Designing an antibody Fv against the CLMP1 PB1 domain

The starting design is an antibody Fv whose loops sit mainly against strands of the PB1 domain of Arabidopsis thaliana CLMP1. All structures and binding changes here are computed predictions, not laboratory measurements.

Target: WRPLKFVYDHDIRLGQMPVNCRFKELREIVSSRFPSSKAVLIKYKDNDGDLVTITSTAELKLAESAADCILTKEPDTDKSDSVGMLRLHVVDV

Starting design: VH: QITLKESGPTLVKPTQTLTLTCTFSGFSLSTGGVYVSWIRQPPGKALEWLALIDFDDDKGNNPSLKSRLTVTKDTSKNQVVLTMTNMDPVDTATYYCARGRIFRGMGYWGQGTLVTVSS VL: DIQMTQSPSSLSTSVGDRVTITCRASQGIEKELAWYQQKPGKAPKLLIYEASNLKSGVASRFSGSGSGTDFTFTISSLQPEDVATYFCQQMFSYRFTFGQGTKLEIK

Here is the predicted structure of the unmutated complex.
Amino acid sequence: WRPLKFVYDHDIRLGQMPVNCRFKELREIVSSRFPSSKAVLIKYKDNDGDLVTITSTAELKLAESAADCILTKEPDTDKSDSVGMLRLHVVDV
Amino acid sequence: QITLKESGPTLVKPTQTLTLTCTFSGFSLSTGGVYVSWIRQPPGKALEWLALIDFDDDKGNNPSLKSRLTVTKDTSKNQVVLTMTNMDPVDTATYYCARGRIFRGMGYWGQGTLVTVSS
Amino acid sequence: DIQMTQSPSSLSTSVGDRVTITCRASQGIEKELAWYQQKPGKAPKLLIYEASNLKSGVASRFSGSGSGTDFTFTISSLQPEDVATYFCQQMFSYRFTFGQGTKLEIK
């Protein structure tokens, strides 16, 4: 499981997704964390600091790869579940 | 060994700004998933969460107090600072800082410091 | 924001009895709930995280269960040293909230 931070309007909610998560499943996780009638976009911050919208499972894989490349890892004696956290921005359409 | 200690004034006057420092050892606030939180407890009453700051410099604030709270960190000094403006006698409480991990709760707490707001 | 309601507010029972405390969230929080014990004049102590996981070094007579909105904390056989106030706390978001607490006493 990969831990998630969802950033929305100065709030951070926490979640988890399977390592092989599809984008449709990610949208369901977002809906459960932000039960609103408003449509939202899911974005990640790329290596240049730009917010990039995720619209497919392939783009979700890019977001995961970007997060894993940026992480400064120290060996975590507990588990690797605190390593590889994916930060996603939830934005109103 | 993880320890935290709150420091700052124990008596403030109404309208003054409270500044509390949490000094900790035995962990780094740069470690993934780690956060430091501030909690208060009026005498004989429930715990009230105030704010947190985490390893990514992400912050959370109690919405009812958000305009009054600022939390900052200095990772090189192992310190987290809470500032709370416009103090009132109802803010009289024991103030705690605590170290937690995402999904794991707040496993290590300071002893707390009693702050009395009185003229 | 997410309100946490504990029940009962206070409880008086005998050594050896089973103790049950409930906590209800105003919205679904999955399993992101912790239980704390606080003795007079002391800082709270984390007992349980993620609804049912016992923190290392915590006695096995303590347990937790539940998910979604309804959570239960249990002491299987009350001991004299368990006299304390117990708090639930949600950690579903970076806007933590505590229950109002349950004061536990021995008759």
């Amino acid at each position: 499981w990969r831990p998630l931070k969802f950033v929305y309007d100065h709030d951070i909610r926490l979640g988890q997704m399977p390592v092989n998560c599809r984008f449709k499943e990610l949208r369901e996780i977002v809906s459960s964390r932000f039960p609103s009638s408003k449509a939202v976009l899911i974005k990640y911050k790329d290596n240049d600091g730009d917010l990039v919208t995720i619209t497919s499972t392939a783009e979700l894989k890019l977001a995961e790869s970007a997060a894993d490349c940026i992480l400064t890892k120290e060996p975590d004696t507990d588990k690797s579940d605190s390593v590889g956290m994916l930060r996603l921005h939830v934005v109103d359409v | 060994q993880i320890t935290l200690k709150e420091s700052g004034p124990t008596l403030v006057k109404p309208t003054q700004t409270l500044t509390l420092t949490c000094t900790f050892s035995g962990f780094s606030l740069s470690t993934g998933g780690v956060y430091v939180s501030w909690i208060r407890q009026p005498p004989g009453k429930a715990l009230e969460w105030l704010a947190l700051i985490d390893f990514d410099d992400d912050k959370g604030n109690n919405p009812s107090l958000k305009s009054r709270l600022t939390v900052t960190k200095d990772t090189s000094k192992n310190q987290v600072v809470l500032t709370m403006t416009n103090m009132d006698p109802v803010d009289t409480a024991t103030y705690y800082c605590a170290r937690g991990r995402i999904f794991r709760g707040m496993g290590y707490w300071g002893q707390g410091t009693l702050v009395t707001v009185s003229s | 924001d997410i309100q946490m309601t504990q029940s009962p507010s206070s409880l008086s029972t005998s050594v050896g009895d089973r103790v049950t405390i409930t906590c209800r969230a105003s919205q679904g929080i999955e399993k992101e709930l912790a239980w704390y014990q606080q003795k007079p004049g002391k800082a709270p102590k984390l007992l349980i995280y993620e609804a049912s996981n016992l923190k290392s070094g915590v006695a096995s007579r303590f347990s937790g269960s539940g998910s979604g909105t309804d959570f239960t904390f249990t002491i299987s056989s009350l001991q004299p040293e368990d006299v304390a106030t117990y708090f639930c706390q949600q950690m579903f978001s970076y806007r933590f909230t505590f229950g109002q607490g349950t004061k536990l006493e021995i008759k």

Numbering is sequential along each chain. Binder residues are marked HC (heavy chain) or LC (light chain); unmarked residues are the target's.

HC Asp54, HC Asp56 and HC Asp58 form salt bridges with Lys5, the last also reaching Arg87. HC Ile102 and HC Phe103 cover Leu14 and its surroundings, while LC Phe92 and LC Tyr94 make backbone hydrogen bonds with Leu14 and Ile12, respectively. LC Glu30 pairs with Arg33 on a helix, and LC Arg95 with Asp11. Each trial mutates the reference, the best design so far.

1. How do LC F92L and LC S93F affect predicted binding: increased, decreased or unchanged? Result: Essentially unchanged, so the reference stays. In CDR-L3, LC Leu92 keeps the backbone bond and Arg33 packing and adds packing against Leu14. LC Phe93 rests on Arg13 as serine did. An aromatic ring seems unnecessary at LC position 92.

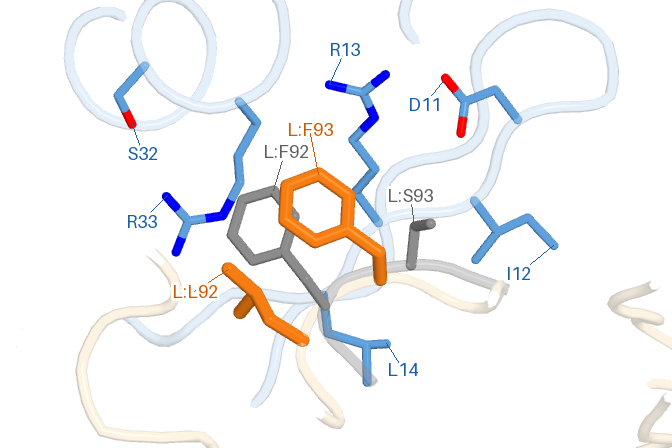
LC F92L and LC S93F near Arg13, Leu14 and Arg33, with old side chains gray, new ones orange and target residues blue. In every panel, a dashed line is a polar contact in that particular model; the description keeps to bonds found in a majority of the models.

2. Claim: the variant with HC G32Y, HC D56E and LC F92I binds about as well as the reference. True or false? Result: False; it is predicted to bind far better and becomes the reference. In CDR-H1, where glycine made no steady contact, HC Tyr32 lies against Leu71 and Met85 and hydrogen-bonds to the Met85 backbone. The longer HC Glu56 reaches Arg87 as well as Lys5, and LC Ile92 preserves phenylalanine's contacts. Added packing and charge pairing plausibly help, but no mutation is isolated.

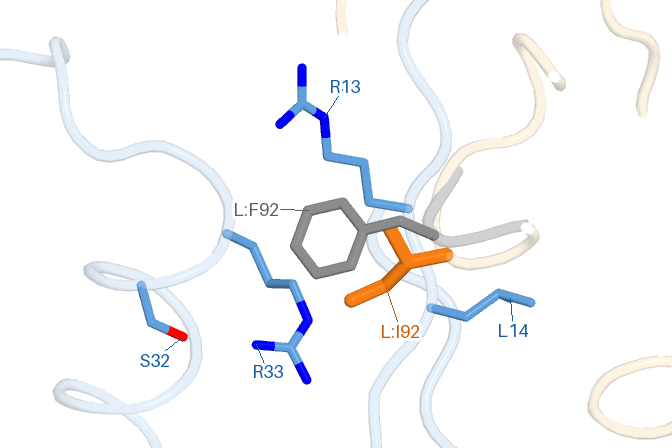
LC F92I beside Leu14 and Arg33.

3. Is predicted binding diminished by HC Y32G, HC R104Q and LC S93Y? Result: Yes, diminished. Removing HC Tyr32 erases its packing and hydrogen bond, and HC Glu56 loses Arg87. HC Gln104 only grazes Asp78, while LC Tyr93 settles against Arg13, apparently too little compensation.

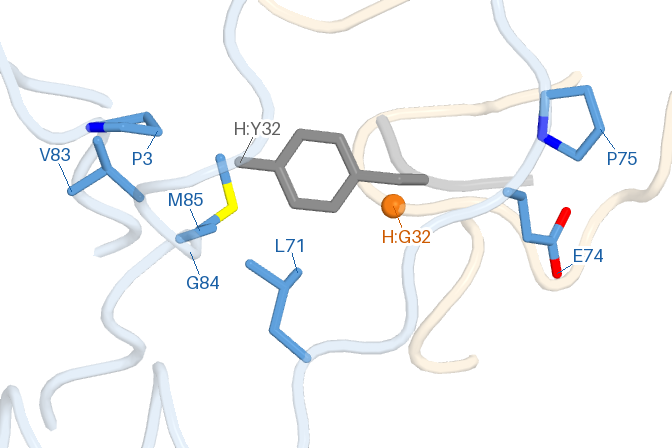
HC Y32G near Leu71 and Met85.

4. Do HC Y32G, HC E56D and HC R104Q increase predicted binding, decrease it or leave it unchanged? Result: Slightly decreased. The HC Tyr32 contacts disappear, and the shorter HC Asp56 reaches only Lys5; HC position 104 stays out of contact. So small a cost for undoing two mutations from trial 2 suggests that the retained LC Ile92 contributes, though HC R104Q clouds the comparison.

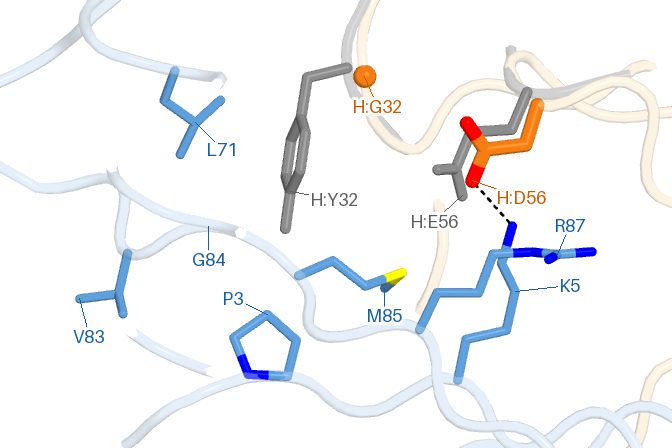
HC Y32G and HC E56D with Lys5, Met85 and Arg87.

5. Claim: HC Y32K with HC D58S leaves binding about equal to the reference's. True or false? Result: False; predicted binding is far worse. HC Lys32 trades tyrosine's contacts for a salt bridge with Asp81 and a hydrogen bond to the Val83 backbone. In CDR-H2, HC Ser58 offers Lys5 and Arg87 hydrogen bonds instead of salt bridges and loses the Ile12 packing. Both lost charge pairing and lost packing may matter.

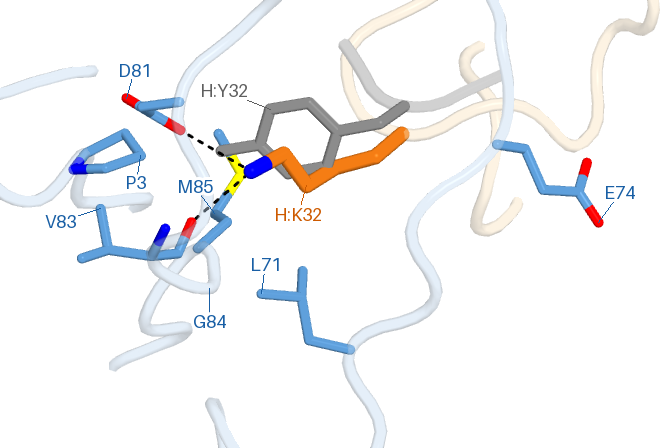
HC Y32K near Asp81, Val83 and Met85.

6. Is predicted binding diminished by HC Y32W, HC D54Q and LC S93E? Result: Yes, greatly. The variant cannot be placed reliably, so its contacts offer no explanation. Chemically, neutral glutamine cannot reproduce the salt bridge between HC Asp54 and Lys5, but either other mutation could also be costly.

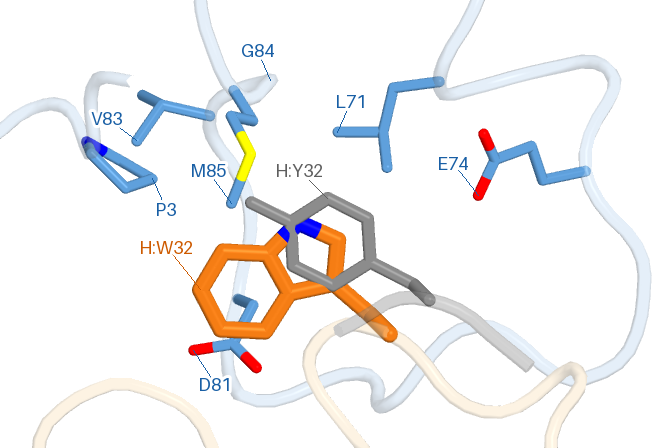
HC Y32W with Leu71 and Met85.

7. With HC F55M and LC I92D, is predicted binding increased, decreased or unchanged? Result: Decreased. HC Met55 loses phenylalanine's faint contact with Lys5. LC Asp92 keeps the backbone bond and replaces Arg33 packing with a salt bridge, but LC Glu30 loses its own bridge to Arg33 and the binder shifts. The two acids may compete for one arginine.

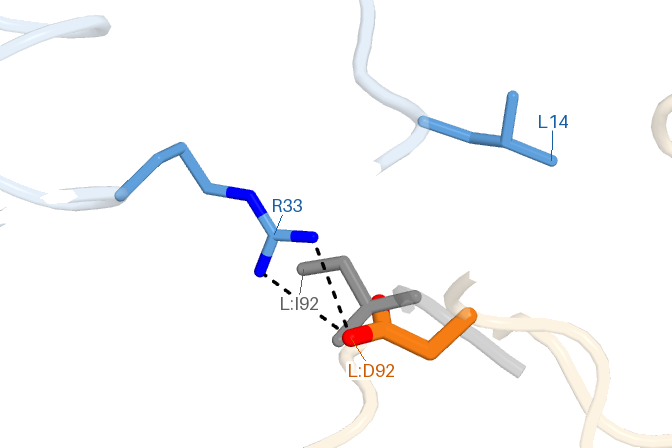
LC I92D beside Leu14 and Arg33.

8. Claim: the variant with HC G107S and LC E30D binds about as well as the reference. True or false? Result: False; it is predicted to bind slightly better and becomes the reference. In CDR-L1, LC Asp30 keeps the Arg33 salt bridge without glutamate's packing, and LC Ile92 gains packing against Leu14. HC Ser107, like glycine, makes no steady contact. The shorter acid may ease the local fit, though the credit cannot be divided.

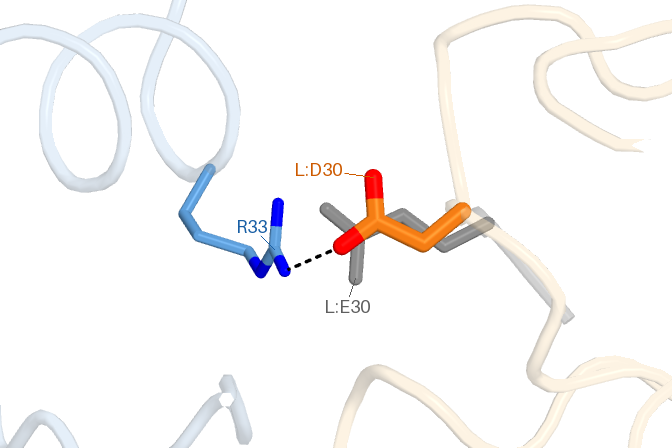
LC E30D beside Arg33.

9. Is predicted binding diminished by HC T31A and LC M91N? Result: No, it is about the same, and the reference stays. HC Ala31 gains packing against Asp78, which HC Arg99 and HC Arg101 also engage. LC Asn91 brushes Leu14 as methionine did. Extra contacts with the Asp78 loop seem to add little.

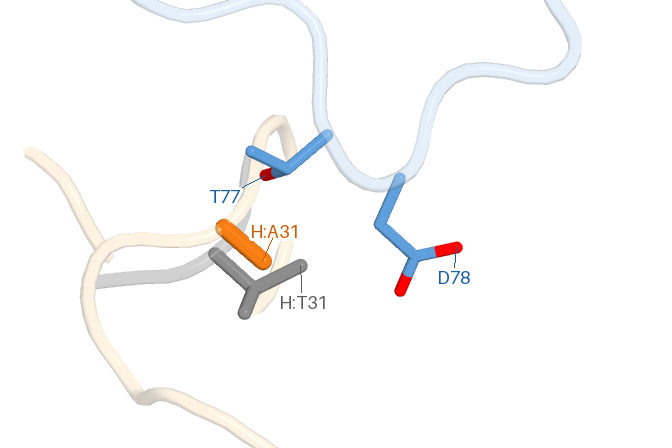
HC T31A near Thr77 and Asp78.

10. How do HC M106L, LC E32Q and LC M91L affect predicted binding: increased, decreased or unchanged? Result: Decreased. Gln16 loses hydrogen bonds from LC position 32 and LC Glu50, along with packing from HC Phe103. LC Leu91 still only skims Leu14, and HC position 106 remains out of contact. The looser hold on Gln16 may matter, or the leucines may act indirectly on loop shape.

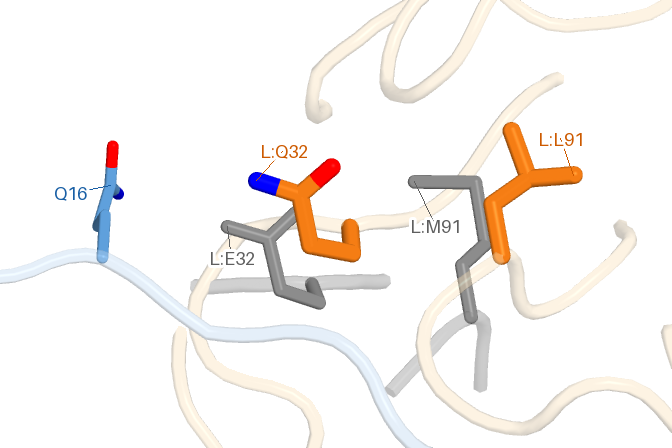
LC E32Q and LC M91L near Gln16.

11. Claim: HC G33R, HC M106L and LC I92L leave binding about equal to the reference's. True or false? Result: True; predicted binding is about equal, and the reference stays. HC Arg33 gains a salt bridge with Asp81, perhaps offset as HC Tyr32 loses Met85 packing and HC Glu56 loses Arg87. LC Leu92 stops packing against Leu14 but keeps the backbone bond and its contact with target Arg33, so leucine again appears tolerated.

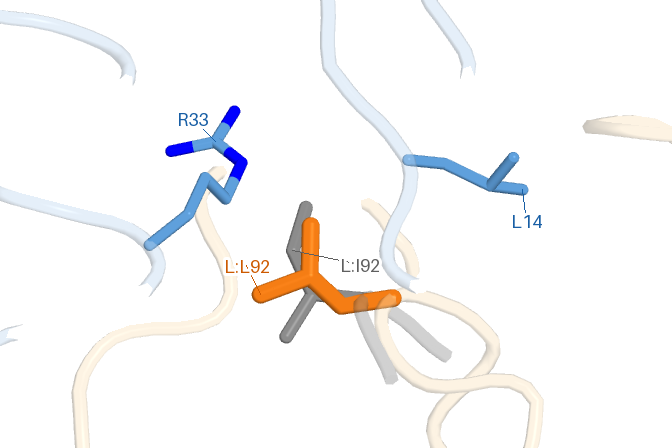
LC I92L beside target Leu14 and Arg33.

12. Is predicted binding diminished by HC K59F and LC S93W? Result: Yes, diminished. HC position 59 still just brushes Ile12, and LC position 93 still meets Arg13. However, the binder shifts, with LC Ile92 losing Leu14 packing and LC Arg95 losing Asp11. The added bulk may unseat CDR-L3, although phenylalanine was tolerated at LC position 93.

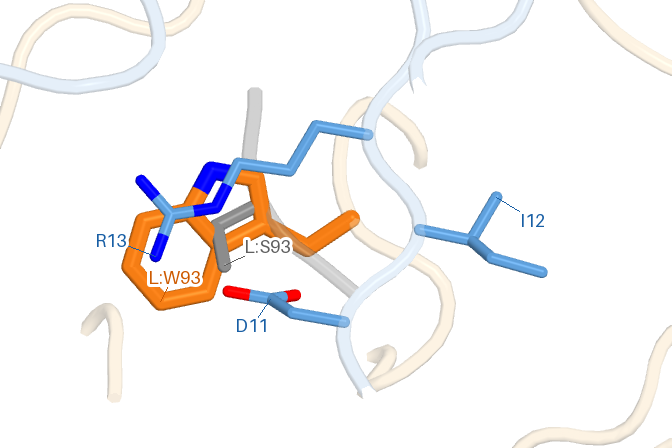
LC S93W near Asp11, Ile12 and Arg13.

13. With HC E56D, HC D58E and LC I92D, is predicted binding increased, decreased or unchanged? Result: Greatly decreased. HC Asp56 loses its salt bridges, while HC Glu58 keeps those to Lys5 and Arg87. LC Asp92 exchanges packing for bridges with Arg13 and Arg33, and HC Tyr32 and HC Ile102 let go of Met85. As in trial 7, charge pairing seems a poor substitute for nonpolar packing at LC position 92.

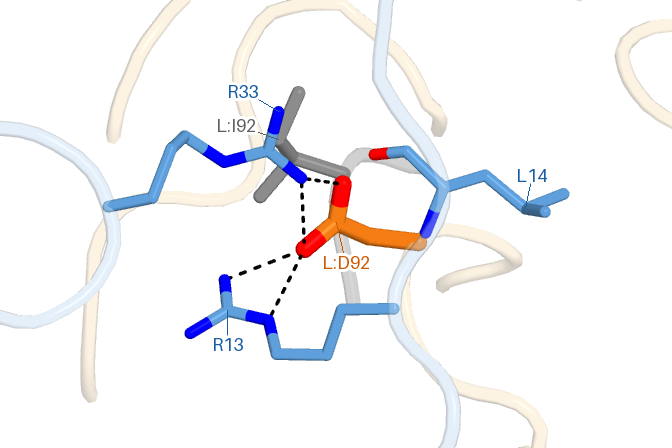
LC I92D with Arg13, Leu14 and Arg33.

14. Claim: the variant with HC D58W, LC I92M and LC S93Y binds about as well as the reference. True or false? Result: False; predicted binding is far worse. No dependable placement emerges, so the cause is uncertain. One suspect is bulky, neutral tryptophan replacing HC Asp58, which paired with Lys5 and Arg87.

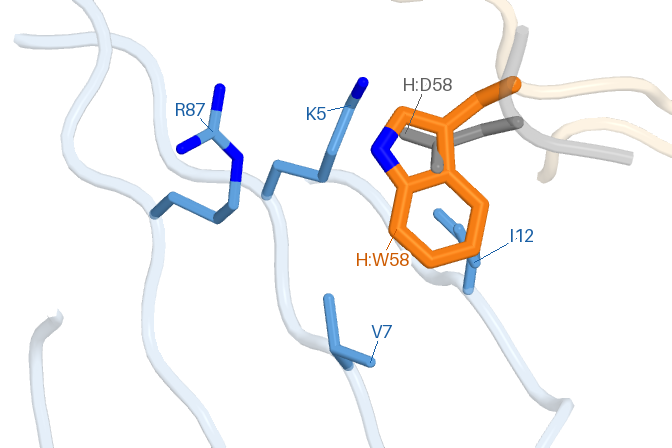
HC D58W with Lys5, Ile12 and Arg87.

15. Is predicted binding diminished by HC G60S, LC E32Q and LC M91N? Result: No; it is slightly enhanced, and this variant becomes the reference. The contacts do not explain the gain: HC Ser60 makes no steady contact, LC Asn91 only grazes Leu14, and hydrogen bonds to Gln16 and the Met85 backbone disappear. Lost Gln16 hydrogen bonds therefore probably do not explain trial 10 by themselves.

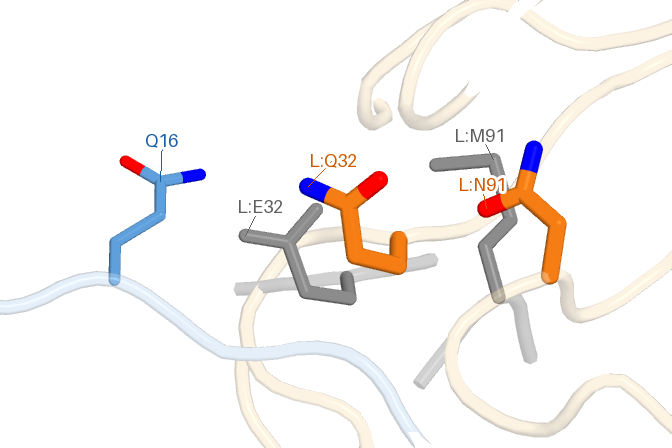
LC E32Q and LC M91N near Gln16.

16. How do HC F103E, HC R104D and LC S93K affect predicted binding: increased, decreased or unchanged? Result: Greatly decreased. In CDR-H3, HC Glu103 keeps Pro3 and pairs with Lys79 but abandons Leu14 and Gln16; HC position 104 still has no partner. LC Lys93 puts positive charge beside Arg13, and the binder shifts. Lost nonpolar cover and charge repulsion are both plausible causes.

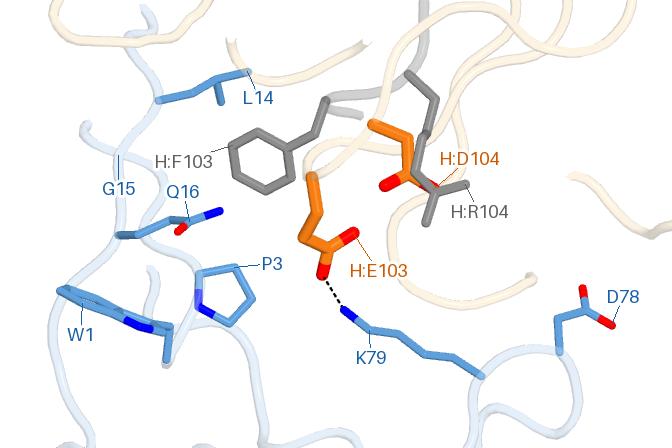
HC F103E and HC R104D with Pro3, Leu14, Gln16 and Lys79.

17. Claim: HC K59L with HC F103L leaves binding about equal to the reference's. True or false? Result: False; predicted binding is worse. HC Leu103 still meets Pro3, Leu14 and Gln16, and HC Leu59 still skims Ile12, but light-chain packing against Asp11, Arg13 and Pro35 is lost. A broad, flat ring may seat the binder better than leucine, although HC Lys59 was also replaced in trial 12 and could matter indirectly.

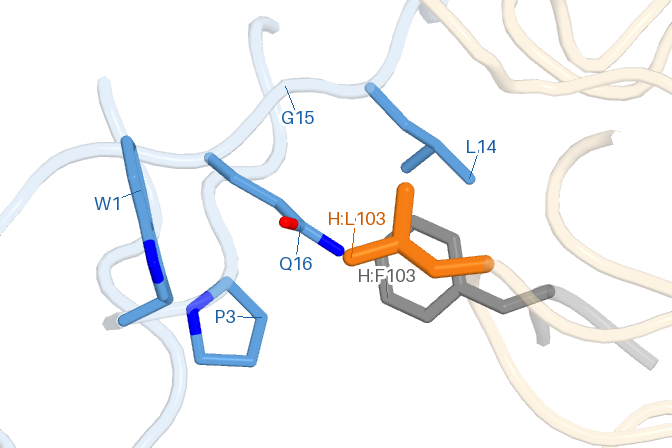
HC F103L near Pro3, Leu14 and Gln16.

18. Is predicted binding diminished by HC S30Y, HC E56V and LC D30Y? Result: Yes, diminished. HC Val56 gives up the salt bridge with Lys5, LC Tyr30 gives up the one with Arg33, and HC Tyr30 finds no partner. New polar contacts from CDR-L3 to Asp11 apparently cannot make up for the missing acids.

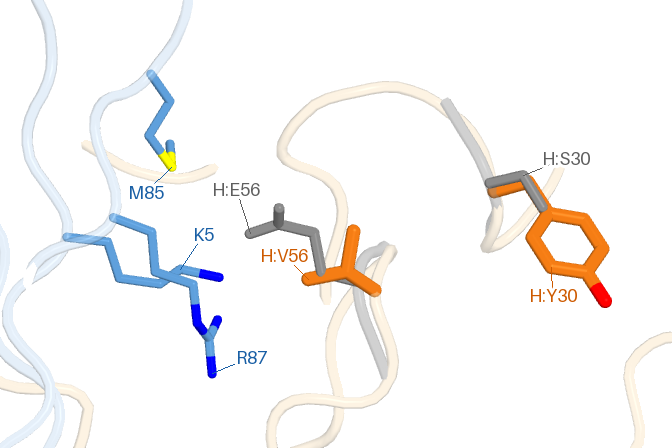
HC E56V and HC S30Y with Lys5, Met85 and Arg87.

The best design is that of trial 15, carrying HC G32Y, D56E, G60S and G107S, and LC E30D, E32Q, M91N and F92I. It is predicted to bind far better than the start, with moderate confidence in the modelled interface.

Final design: VH: QITLKESGPTLVKPTQTLTLTCTFSGFSLSTYGVYVSWIRQPPGKALEWLALIDFEDDKSNNPSLKSRLTVTKDTSKNQVVLTMTNMDPVDTATYYCARGRIFRGMSYWGQGTLVTVSS VL: DIQMTQSPSSLSTSVGDRVTITCRASQGIDKQLAWYQQKPGKAPKLLIYEASNLKSGVASRFSGSGSGTDFTFTISSLQPEDVATYFCQQNISYRFTFGQGTKLEIK

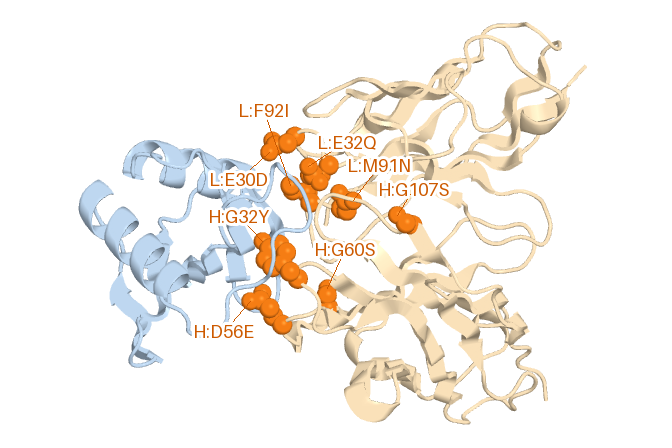
The final complex, with the target pale blue, the binder pale orange and side chains that differ from the start as orange spheres.

Because mutations came in groups, individual preferences remain inferences. The predictions favor a nonpolar center on the target's strands: an aromatic HC Phe103 over Pro3, Leu14 and Gln16, aliphatic HC Ile102 and LC Ile92 against Leu14, and HC Tyr32 against Met85. CDR-L3 adds backbone hydrogen bonds through LC Ile92 and LC Tyr94. Around this center they favor acids facing basic residues: HC Asp54, HC Glu56 and HC Asp58 at the Lys5 and Arg87 patch, and LC Asp30 at Arg33. Serine suffices at LC position 93.

They disfavor removing those acids, replacing HC Phe103, or placing charge at HC position 32 or LC positions 92 and 93. New salt bridges gained at the expense of nonpolar packing repeatedly accompany weaker predicted binding.